# Redesigning a minibinder's contacts on a MutT/nudix family protein

The target is a bacterial MutT/nudix family protein, from a family best known for hydrolysing nucleoside diphosphate derivatives. The binder is a 71-residue minibinder.

Target sequence: MRHTMHFGFKWEVASMFCPRCGIESLQKRSEKEFACGCGFHYFQNVASAVMVALCWQDEVLVAVRGREPGKGLLDLPGGFVDPGESLEEALVRELKEELGLDLGIEAPRYVGSFANVYPYDDVVYHTCDTVFMLELAHKPAVTAAACEWRKLREIYPTEFAFRSTGAAIGQLQRLRG

Starting design: MRRRVIAFALLFQGRRLRVEISEDARSLRIEGAEALSAFLASESDEYRAYFIAFRYRGQTYIQLVSVLKRR

This is the structural model for those sequences.
Amino acid sequence: MRHTMHFGFKWEVASMFCPRCGIESLQKRSEKEFACGCGFHYFQNVASAVMVALCWQDEVLVAVRGREPGKGLLDLPGGFVDPGESLEEALVRELKEELGLDLGIEAPRYVGSFANVYPYDDVVYHTCDTVFMLELAHKPAVTAAACEWRKLREIYPTEFAFRSTGAAIGQLQRLRG
Amino acid sequence: MRRRVIAFALLFQGRRLRVEISEDARSLRIEGAEALSAFLASESDEYRAYFIAFRYRGQTYIQLVSVLKRR
Repeated sequence: MRHTMHFGFKWEVASMFCPRCGIESLQKRSEKEFACGCGFHYFQNVASAVMVALCWQDEVLVAVRGREPGKGLLDLPGGFVDPGESLEEALVRELKEELGLDLGIEAPRYVGSFANVYPYDDVVYHTCDTVFMLELAHKPAVTAAACEWRKLREIYPTEFAFRSTGAAIGQLQRLRG
Repeated sequence: MRRRVIAFALLFQGRRLRVEISEDARSLRIEGAEALSAFLASESDEYRAYFIAFRYRGQTYIQLVSVLKRR
């Protein structure tokens, strides 16, 4: 079977209709940039997300996803960074919103950052997921129904819905032995 | 003309804006923002890509939204 030729000729690649002029002349110049000869430009931004591995001794708090994508698979607490927030501010807000935790965060430890493709309610988002770790002195009471403490060494990264959180857990396992 | 409506939640600035758009983008409703216009920019077997324009907290936004087709 012959696949699509990739010679870089714009008129051989399906283009999009431009929302300014209505002509099928909007060119995708990169993963983020779209432009039309009429002068219309659009830049698709990447969303920022923060996630956290709450650790107590040899255990980590994980969430079980209640909806697609990856219903029934593991996830980490977190969410999108809001406008005007630092990563740390988003972390504090998400911990309170998702887990009911009012933690004083002195210095969360950076585990890694990972690109992700996240479908939410049929809309595709491209995200940069920044994962932190917090070492806790004791297990806090959490209010979220779908969270559980798991022994870190007993989790397989493939149990996670997203490559980003799976990769983060793998890195955490390497860091903690 | 297509009259089927697609409904989804658009994540925007930490909010969930409920969007209802016809498949051909001739109608647009948004709960949580003022709908201005929609435009079907492309369609494949996997998704429809729309430009959605709306006003939120006094500012006008345009976003390219890729909506997956259901299987």

Every structure and every outcome here is computed: the effects come from a structure prediction model's score for the interface, and no experiment has tested them.

In the starting model, the binder lies across two neighbouring parts of the target. Its strand 6 pairs with the target's 122–124 stretch through backbone hydrogen bonds from Ser66 to Val124 and from Leu68 to Asp122, while Arg70 forms a salt bridge with Asp122. Strand 1 lies close by: Phe8 rests on Val123, Ala9 on Asp121, and Leu11 on Phe80, Tyr120 and Tyr125. Arg16 hydrogen-bonds to Tyr120, though it also sits near a like charge, the target's Arg67.

The other part is greasier. Binder Phe51 covers the target's Pro19, Leu26, Phe40 and Tyr42, Leu64 fills a site formed by Met16, Phe34 and Tyr42, and Phe39 lies against Phe17, Cys18 and Pro19. This design is the first baseline.

## Ser66Pro

Ser66 is in strand 6, where its backbone hydrogen-bonds with the backbone of the target's Val124. The edit puts a rigid proline there. The mutant is predicted to bind far worse, so the baseline stays. The model finds no reliable placement for it, so there are no new contacts to read. Proline's stiffness may not suit the strand in this setting, but that is only an inference.

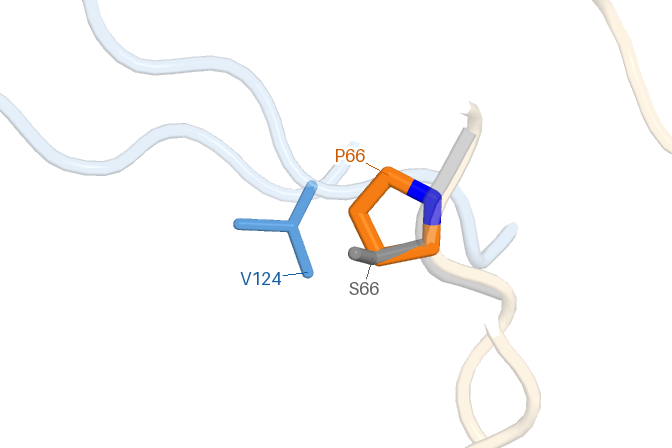
Ser66Pro, with the variant laid onto the earlier design's pose: old side chain gray, new one orange, and the target's Val124 blue. Only one of the repeated predictions is pictured each time, with dashes for its possible hydrogen bonds; the text counts only contacts that most of the models share.

## Phe8Tyr

Phe8, in strand 1, lies against the target's Val123. Tyrosine keeps the aromatic ring and adds a hydroxyl. The edit is predicted to impair binding, and the baseline is unchanged. The mutant's pose is too uncertain to show where the new side chain goes; a likely reason is that the added polar group is unwelcome beside a greasy valine.

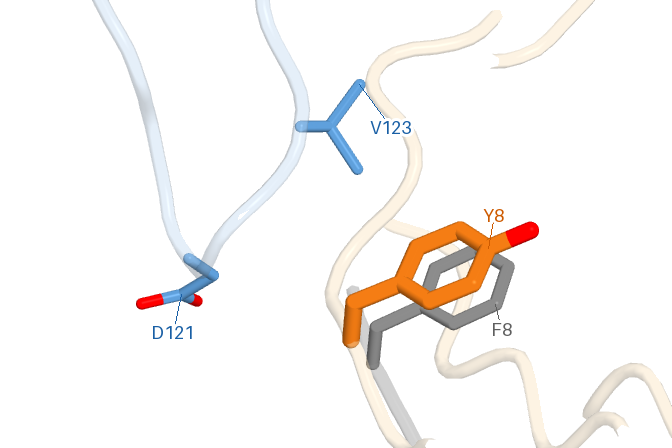
Phe8Tyr, with the target's Asp121 and Val123.

## Ala9Gly/Leu10Ser

Ala9 packs against the target's Asp121 and hydrogen-bonds to it through its own backbone. Its neighbour Leu10 makes only slight contact with Tyr125. Both side chains shrink, and position 10 also turns polar. The modelled interaction gets weaker, and the double mutant is set aside. Its placement is unclear, and the two edits can't be separated, though the loss of greasy surface may contribute.

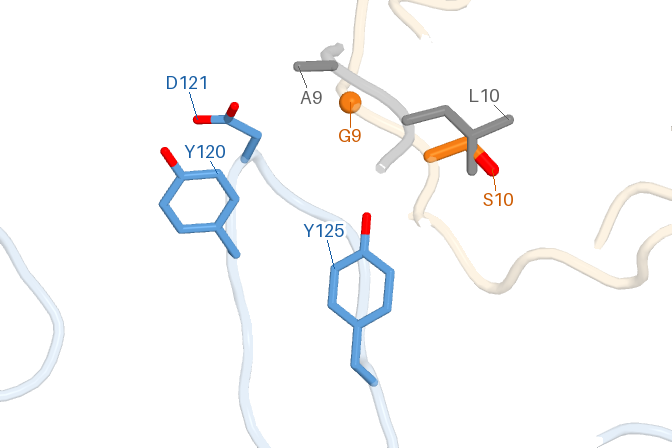
Ala9Gly/Leu10Ser, with the target's Tyr120, Asp121 and Tyr125.

## Leu64Ile

Leu64 packs on the target's Met16, Phe34 and Tyr42, and its backbone hydrogen-bonds to Tyr42 and Gln44. Isoleucine has the same number of carbons, branched differently. This mutant is predicted to bind worse, leaving the baseline in place. The model gives no dependable pose. Since size and greasiness barely change, the side chain's shape probably matters here.

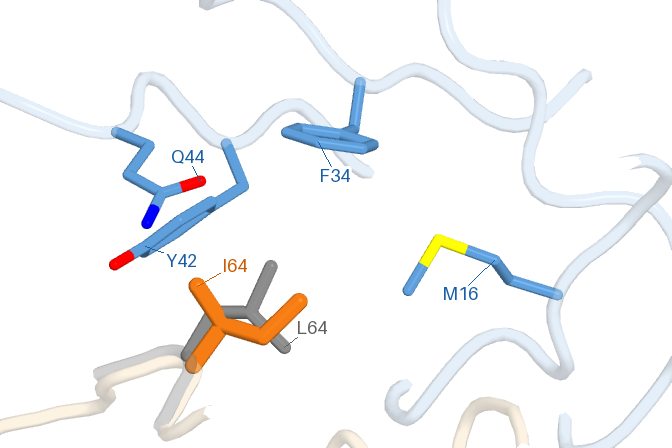
Leu64Ile, with the target's Met16, Phe34, Tyr42 and Gln44.

## Ala9Val/Leu11Arg

Ala9 again brings its contact with Asp121 and its backbone hydrogen bond. Leu11 packs on the target's Phe80, Tyr120 and Tyr125, with a backbone hydrogen bond to Tyr125. One edit enlarges a small side chain; the other replaces a greasy one with a positive charge. The modelled interaction is essentially unchanged, and the baseline is kept.

Val9 still touches Asp121 but loses the backbone hydrogen bond. Arg11 keeps Phe80, Tyr125 and its backbone bond, gives up Tyr120, and gains a salt bridge with Asp82. That new charge pairing may offset what is lost.

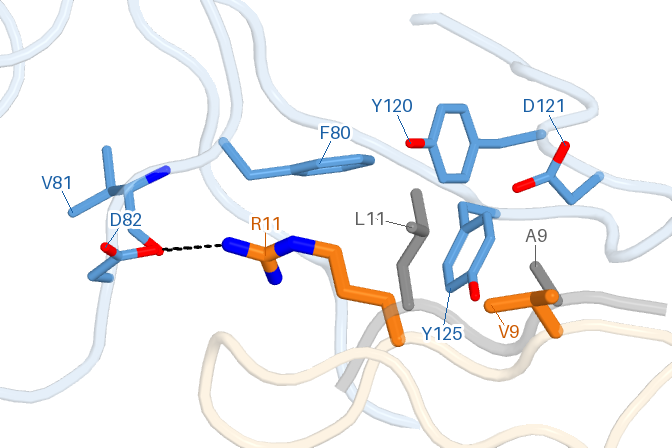
Ala9Val/Leu11Arg, with the target's Phe80, Val81, Asp82, Tyr120, Asp121 and Tyr125.

## Leu68Met

Leu68 sits near the end of strand 6, packing on the target's Asp122 and Val124 and pairing with Asp122 backbone to backbone. Methionine is also greasy, but longer and more flexible. The edit is predicted to impair binding, so Leu68 remains. No trustworthy pose shows what Met68 would touch; its extra flexibility may make it a poorer fit than the compact leucine.

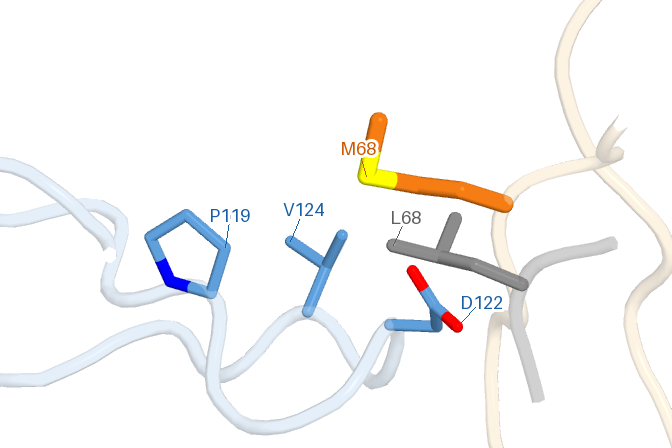
Leu68Met, with the target's Pro119, Asp122 and Val124.

## Phe51Trp/Leu64Val

These two binder residues share the greasy site. Phe51 covers Pro19, Leu26, Phe40 and Tyr42, and Leu64 packs on Met16, Phe34 and Tyr42. The edits make the first side chain larger and the second smaller. The double mutant is predicted to bind worse and is not carried forward. Its pose is unresolved. A size mismatch at either position, or at both, could be responsible.

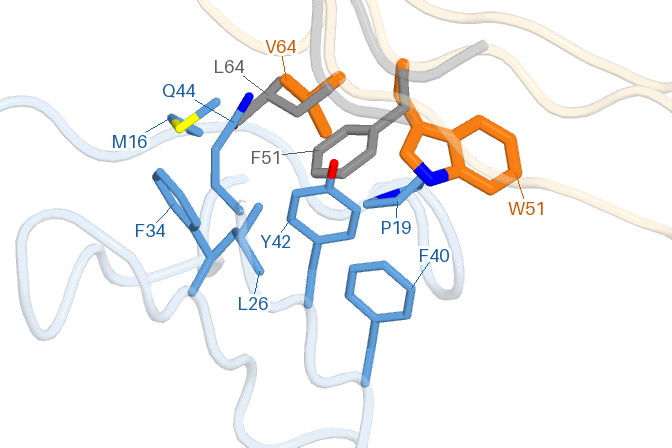
Phe51Trp/Leu64Val, with the variant laid onto the earlier design's pose and the target's Met16, Pro19, Leu26, Phe34, Phe40, Tyr42 and Gln44.

## Phe39Val/Ser66Pro

Here proline returns at position 66, where Ser66 pairs with Val124, alongside a smaller side chain at position 39, where Phe39 packs on Phe17, Cys18 and Pro19. The modelled interaction gets stronger, and this double mutant becomes the new baseline.

Val39 keeps only Pro19. Pro66 retains the backbone hydrogen bond with Val124 and also packs on that residue and on the target's Phe9 and Trp11. Ser66Pro did badly alone, so its effect seems to depend on position 39; Phe39Val has no trial of its own. The added greasy contact around Pro66 may help.

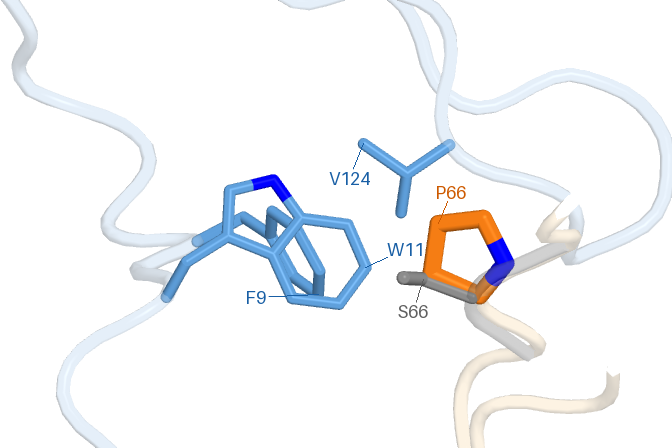
The Ser66Pro edit of this double mutant, with the target's Phe9, Trp11 and Val124.

## Arg16Val/Gln63Met

In the new baseline, Arg16 packs on the target's Tyr120, and Gln63 lightly touches Tyr42. Both edits replace polar side chains with greasy ones. The predicted binding hardly moves, and the baseline stays. Val16 has no lasting contact with the target, while Met63 touches Tyr42 as lightly as glutamine did. Either the Arg16 contact counts for little here or Met63 offsets its loss; the pair can't say which.

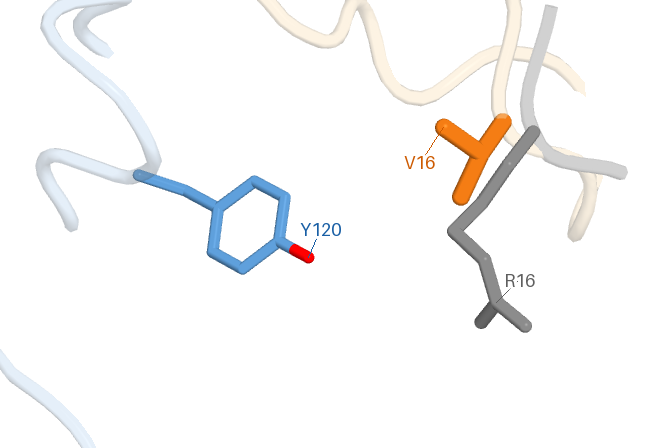
The Arg16Val edit of this double mutant, with the target's Tyr120.

## Gln13Val/Leu64Ile

Gln13 lies in a loop against the target's Pro83. Leu64 now packs on Trp11, Met16, Tyr42 and Gln44, keeping its backbone hydrogen bonds to the last two. With both edits, the modelled interaction gets much weaker, and the baseline is retained. The mutant's pose can't be relied on. Isoleucine also did poorly alone at position 64, so the same shape problem may recur, but Gln13Val could contribute too.

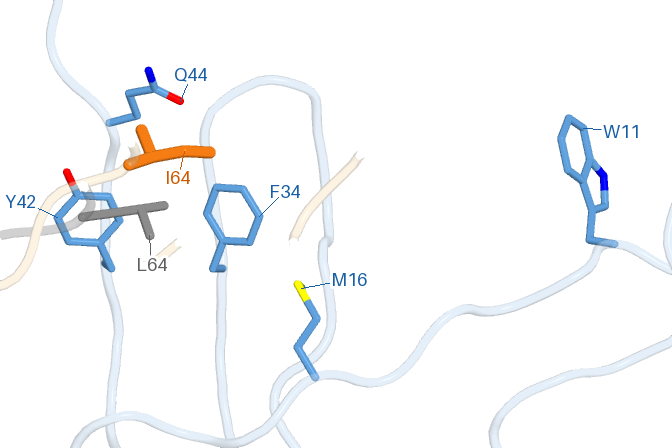
The Leu64Ile edit of this double mutant, with the target's Trp11, Met16, Phe34, Tyr42 and Gln44.

## Phe51Leu

Phe51 still covers Pro19, Leu26, Phe40 and Tyr42. Leucine stays greasy but loses the aromatic ring. This mutant is predicted to bind far worse, and Phe51 is kept. The model doesn't settle on a pose, but a smaller, non-aromatic side chain probably covers this site less well.

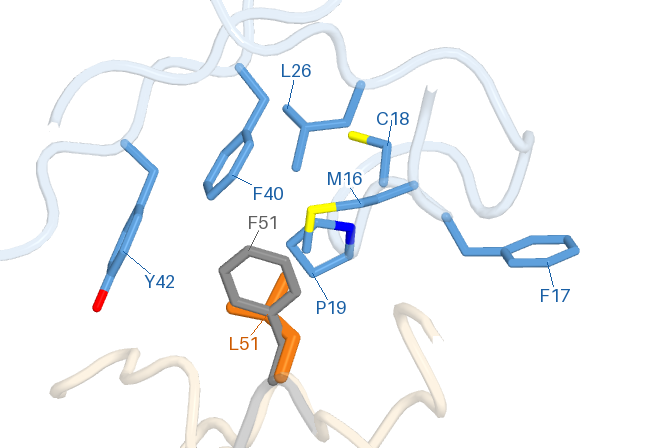
Phe51Leu, with the variant laid onto the earlier design's pose and the target's Met16, Phe17, Cys18, Pro19, Leu26, Phe40 and Tyr42.

## Ala49Met

Ala49, in strand 5, packs on the target's Trp11. Methionine is much larger and still greasy. The edit is predicted to improve binding and enters the baseline. Met49 gives up Trp11 for a slight touch on Met16, while the binder's Phe8 gains contact with Asp121. These modest changes don't clearly explain the gain, though the larger greasy surface may help.

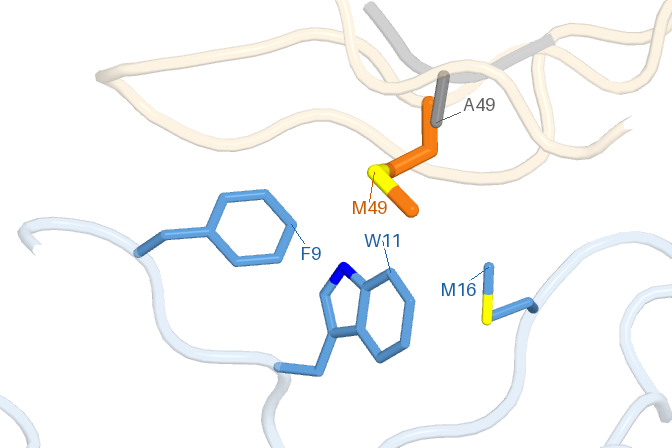
Ala49Met, with the target's Phe9, Trp11 and Met16.

## Ala9Val/Gln63Met

Both edits have appeared before, in other pairs. Ala9 packs on Asp121 and hydrogen-bonds to it through its backbone; Gln63 only grazes Tyr42. Together they are predicted to bind better, and the double mutant becomes the baseline. Val9 keeps both links to Asp121 and adds packing on Tyr120, while Met63's light contact is unchanged. Valine's extra greasy surface is a plausible source of the gain, but neither edit is tested alone.

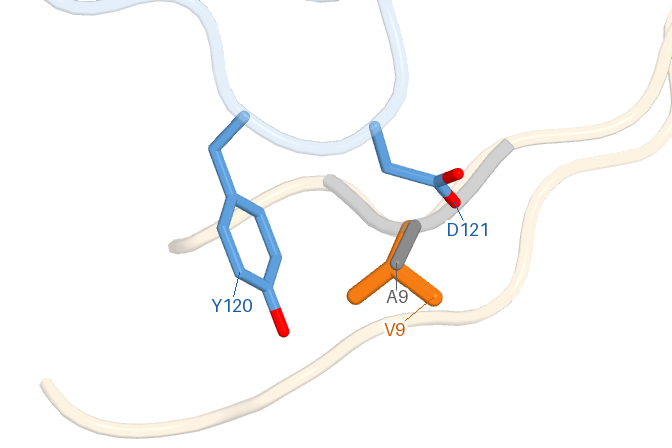
The Ala9Val edit of this double mutant, with the target's Tyr120 and Asp121.

## Ile21Val/Leu68Lys

Ile21 has no steady contact with the target. Leu68 packs on Asp122 and Val124 and pairs with Asp122 through the backbone. The edits trim the first and give the second a positive charge. The modelled interaction becomes far weaker, and the baseline stands. Val21 also makes no steady contact. Lys68 keeps the backbone pairing but loses the packing, so having a positive charge near Asp122 doesn't appear to make up for the lost greasy contact.

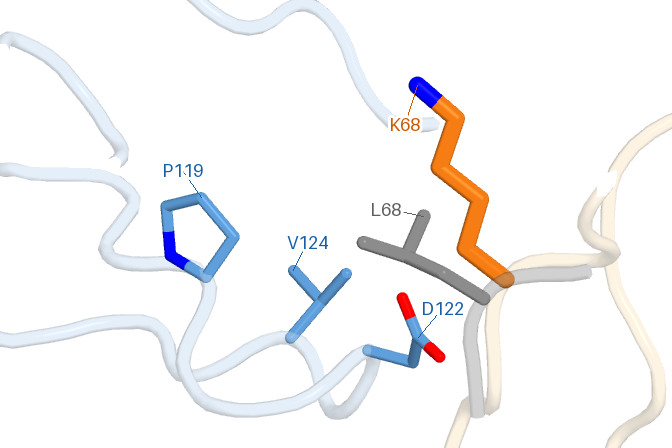
The Leu68Lys edit of this double mutant, with the target's Pro119, Asp122 and Val124.

## Phe8His/Leu10Ile

Phe8 now packs on both Asp121 and Val123, and Leu10 lightly touches Val123 and Tyr125. The edits place a more polar ring at position 8 and a differently branched side chain at position 10. The double mutant is predicted to bind far worse and is dropped.

His8 hydrogen-bonds to the backbone of Asp121 and keeps Val123, but no longer packs on Asp121. Ile10 touches what Leu10 did. Elsewhere, Leu64 loses Met16 and its backbone bond to Gln44, and Arg70 loses its packing on Asp122. The polar ring may suit this site poorly, despite its new hydrogen bond.

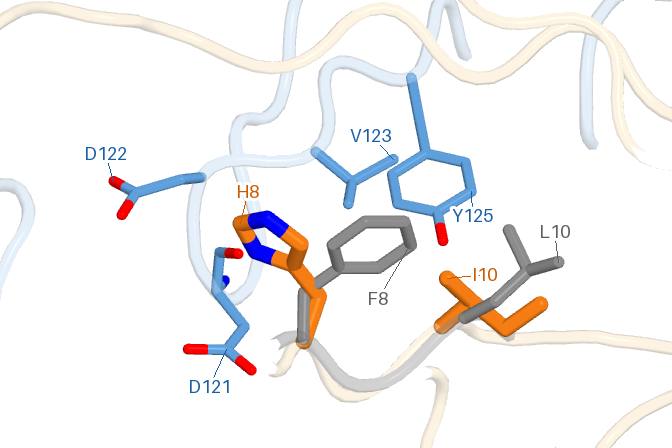
Phe8His/Leu10Ile, with the target's Asp121, Asp122, Val123 and Tyr125.

## Phe51His

Phe51 holds the same four target residues: Pro19, Leu26, Phe40 and Tyr42. Histidine keeps an aromatic ring but is smaller and more polar. The edit is predicted to impair binding severely, and the baseline is unchanged. The pose is again unreliable; a polar ring is probably a poor match for such greasy surroundings.

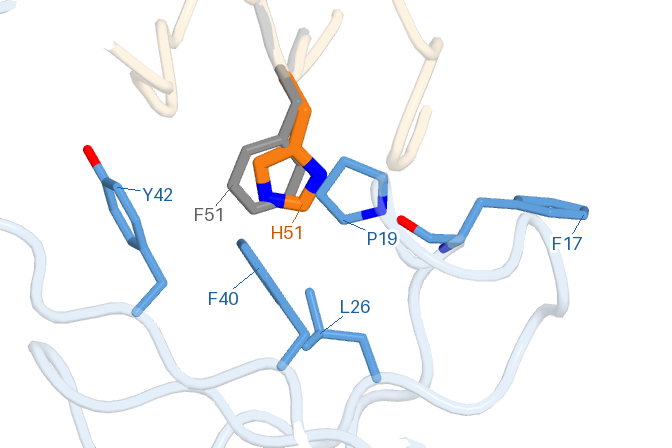
Phe51His, with the variant laid onto the earlier design's pose and the target's Phe17, Pro19, Leu26, Phe40 and Tyr42.

## Arg16Leu

Arg16 hydrogen-bonds to the target's Tyr120. Leucine can't do so through its side chain. The mutant is predicted to bind far worse, so Arg16 stays. Leu16 has no steady target contact, and the lost hydrogen bond may matter. Yet Val16 also lost its contact, at little predicted cost, in a different baseline and beside Gln63Met, so contacts alone don't explain the difference.

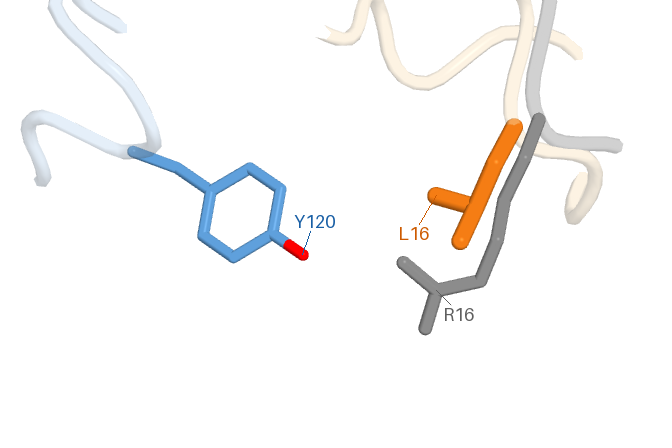
Arg16Leu, with the target's Tyr120.

## The final design

The best design is the Ala9Val/Gln63Met mutant, which also carries Phe39Val, Ser66Pro and Ala49Met. It is predicted to bind far better than the starting design, and its modelled interface is confident.

Final design: MRRRVIAFVLLFQGRRLRVEISEDARSLRIEGAEALSAVLASESDEYRMYFIAFRYRGQTYIMLVPVLKRR

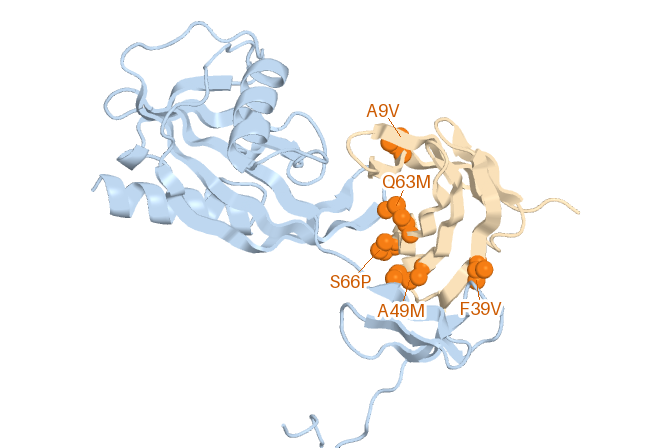
The whole final complex, target pale blue and binder pale orange, with the side chains that differ from the start as orange spheres.

## What this target wants from a binder

The predictions favor a large, greasy aromatic at position 51, over the target's Pro19, Leu26, Phe40 and Tyr42. Leucine and histidine each fail there alone, and tryptophan fails beside Leu64Val. Position 64 favors leucine: isoleucine does worse alone, and no pair that changes this residue helps.

Along the target's 121–124 stretch, the predictions favor phenylalanine at position 8 and leucine at 68, with backbone pairing from strand 6. Tyrosine at 8 and methionine at 68 each do worse alone. Valine at 9 looks useful, though its gain came with Gln63Met. Proline at 66 is favored only alongside valine at 39, while methionine at 49 helps by itself.

Arginine at 16 is the safer choice, although the evidence there is mixed. Position 11 seems more forgiving, since arginine beside Asp82 is tolerated together with Ala9Val. What to avoid is polar or poorly shaped side chains in the greasy sites, and the assumption that an edit will behave the same way in a different background.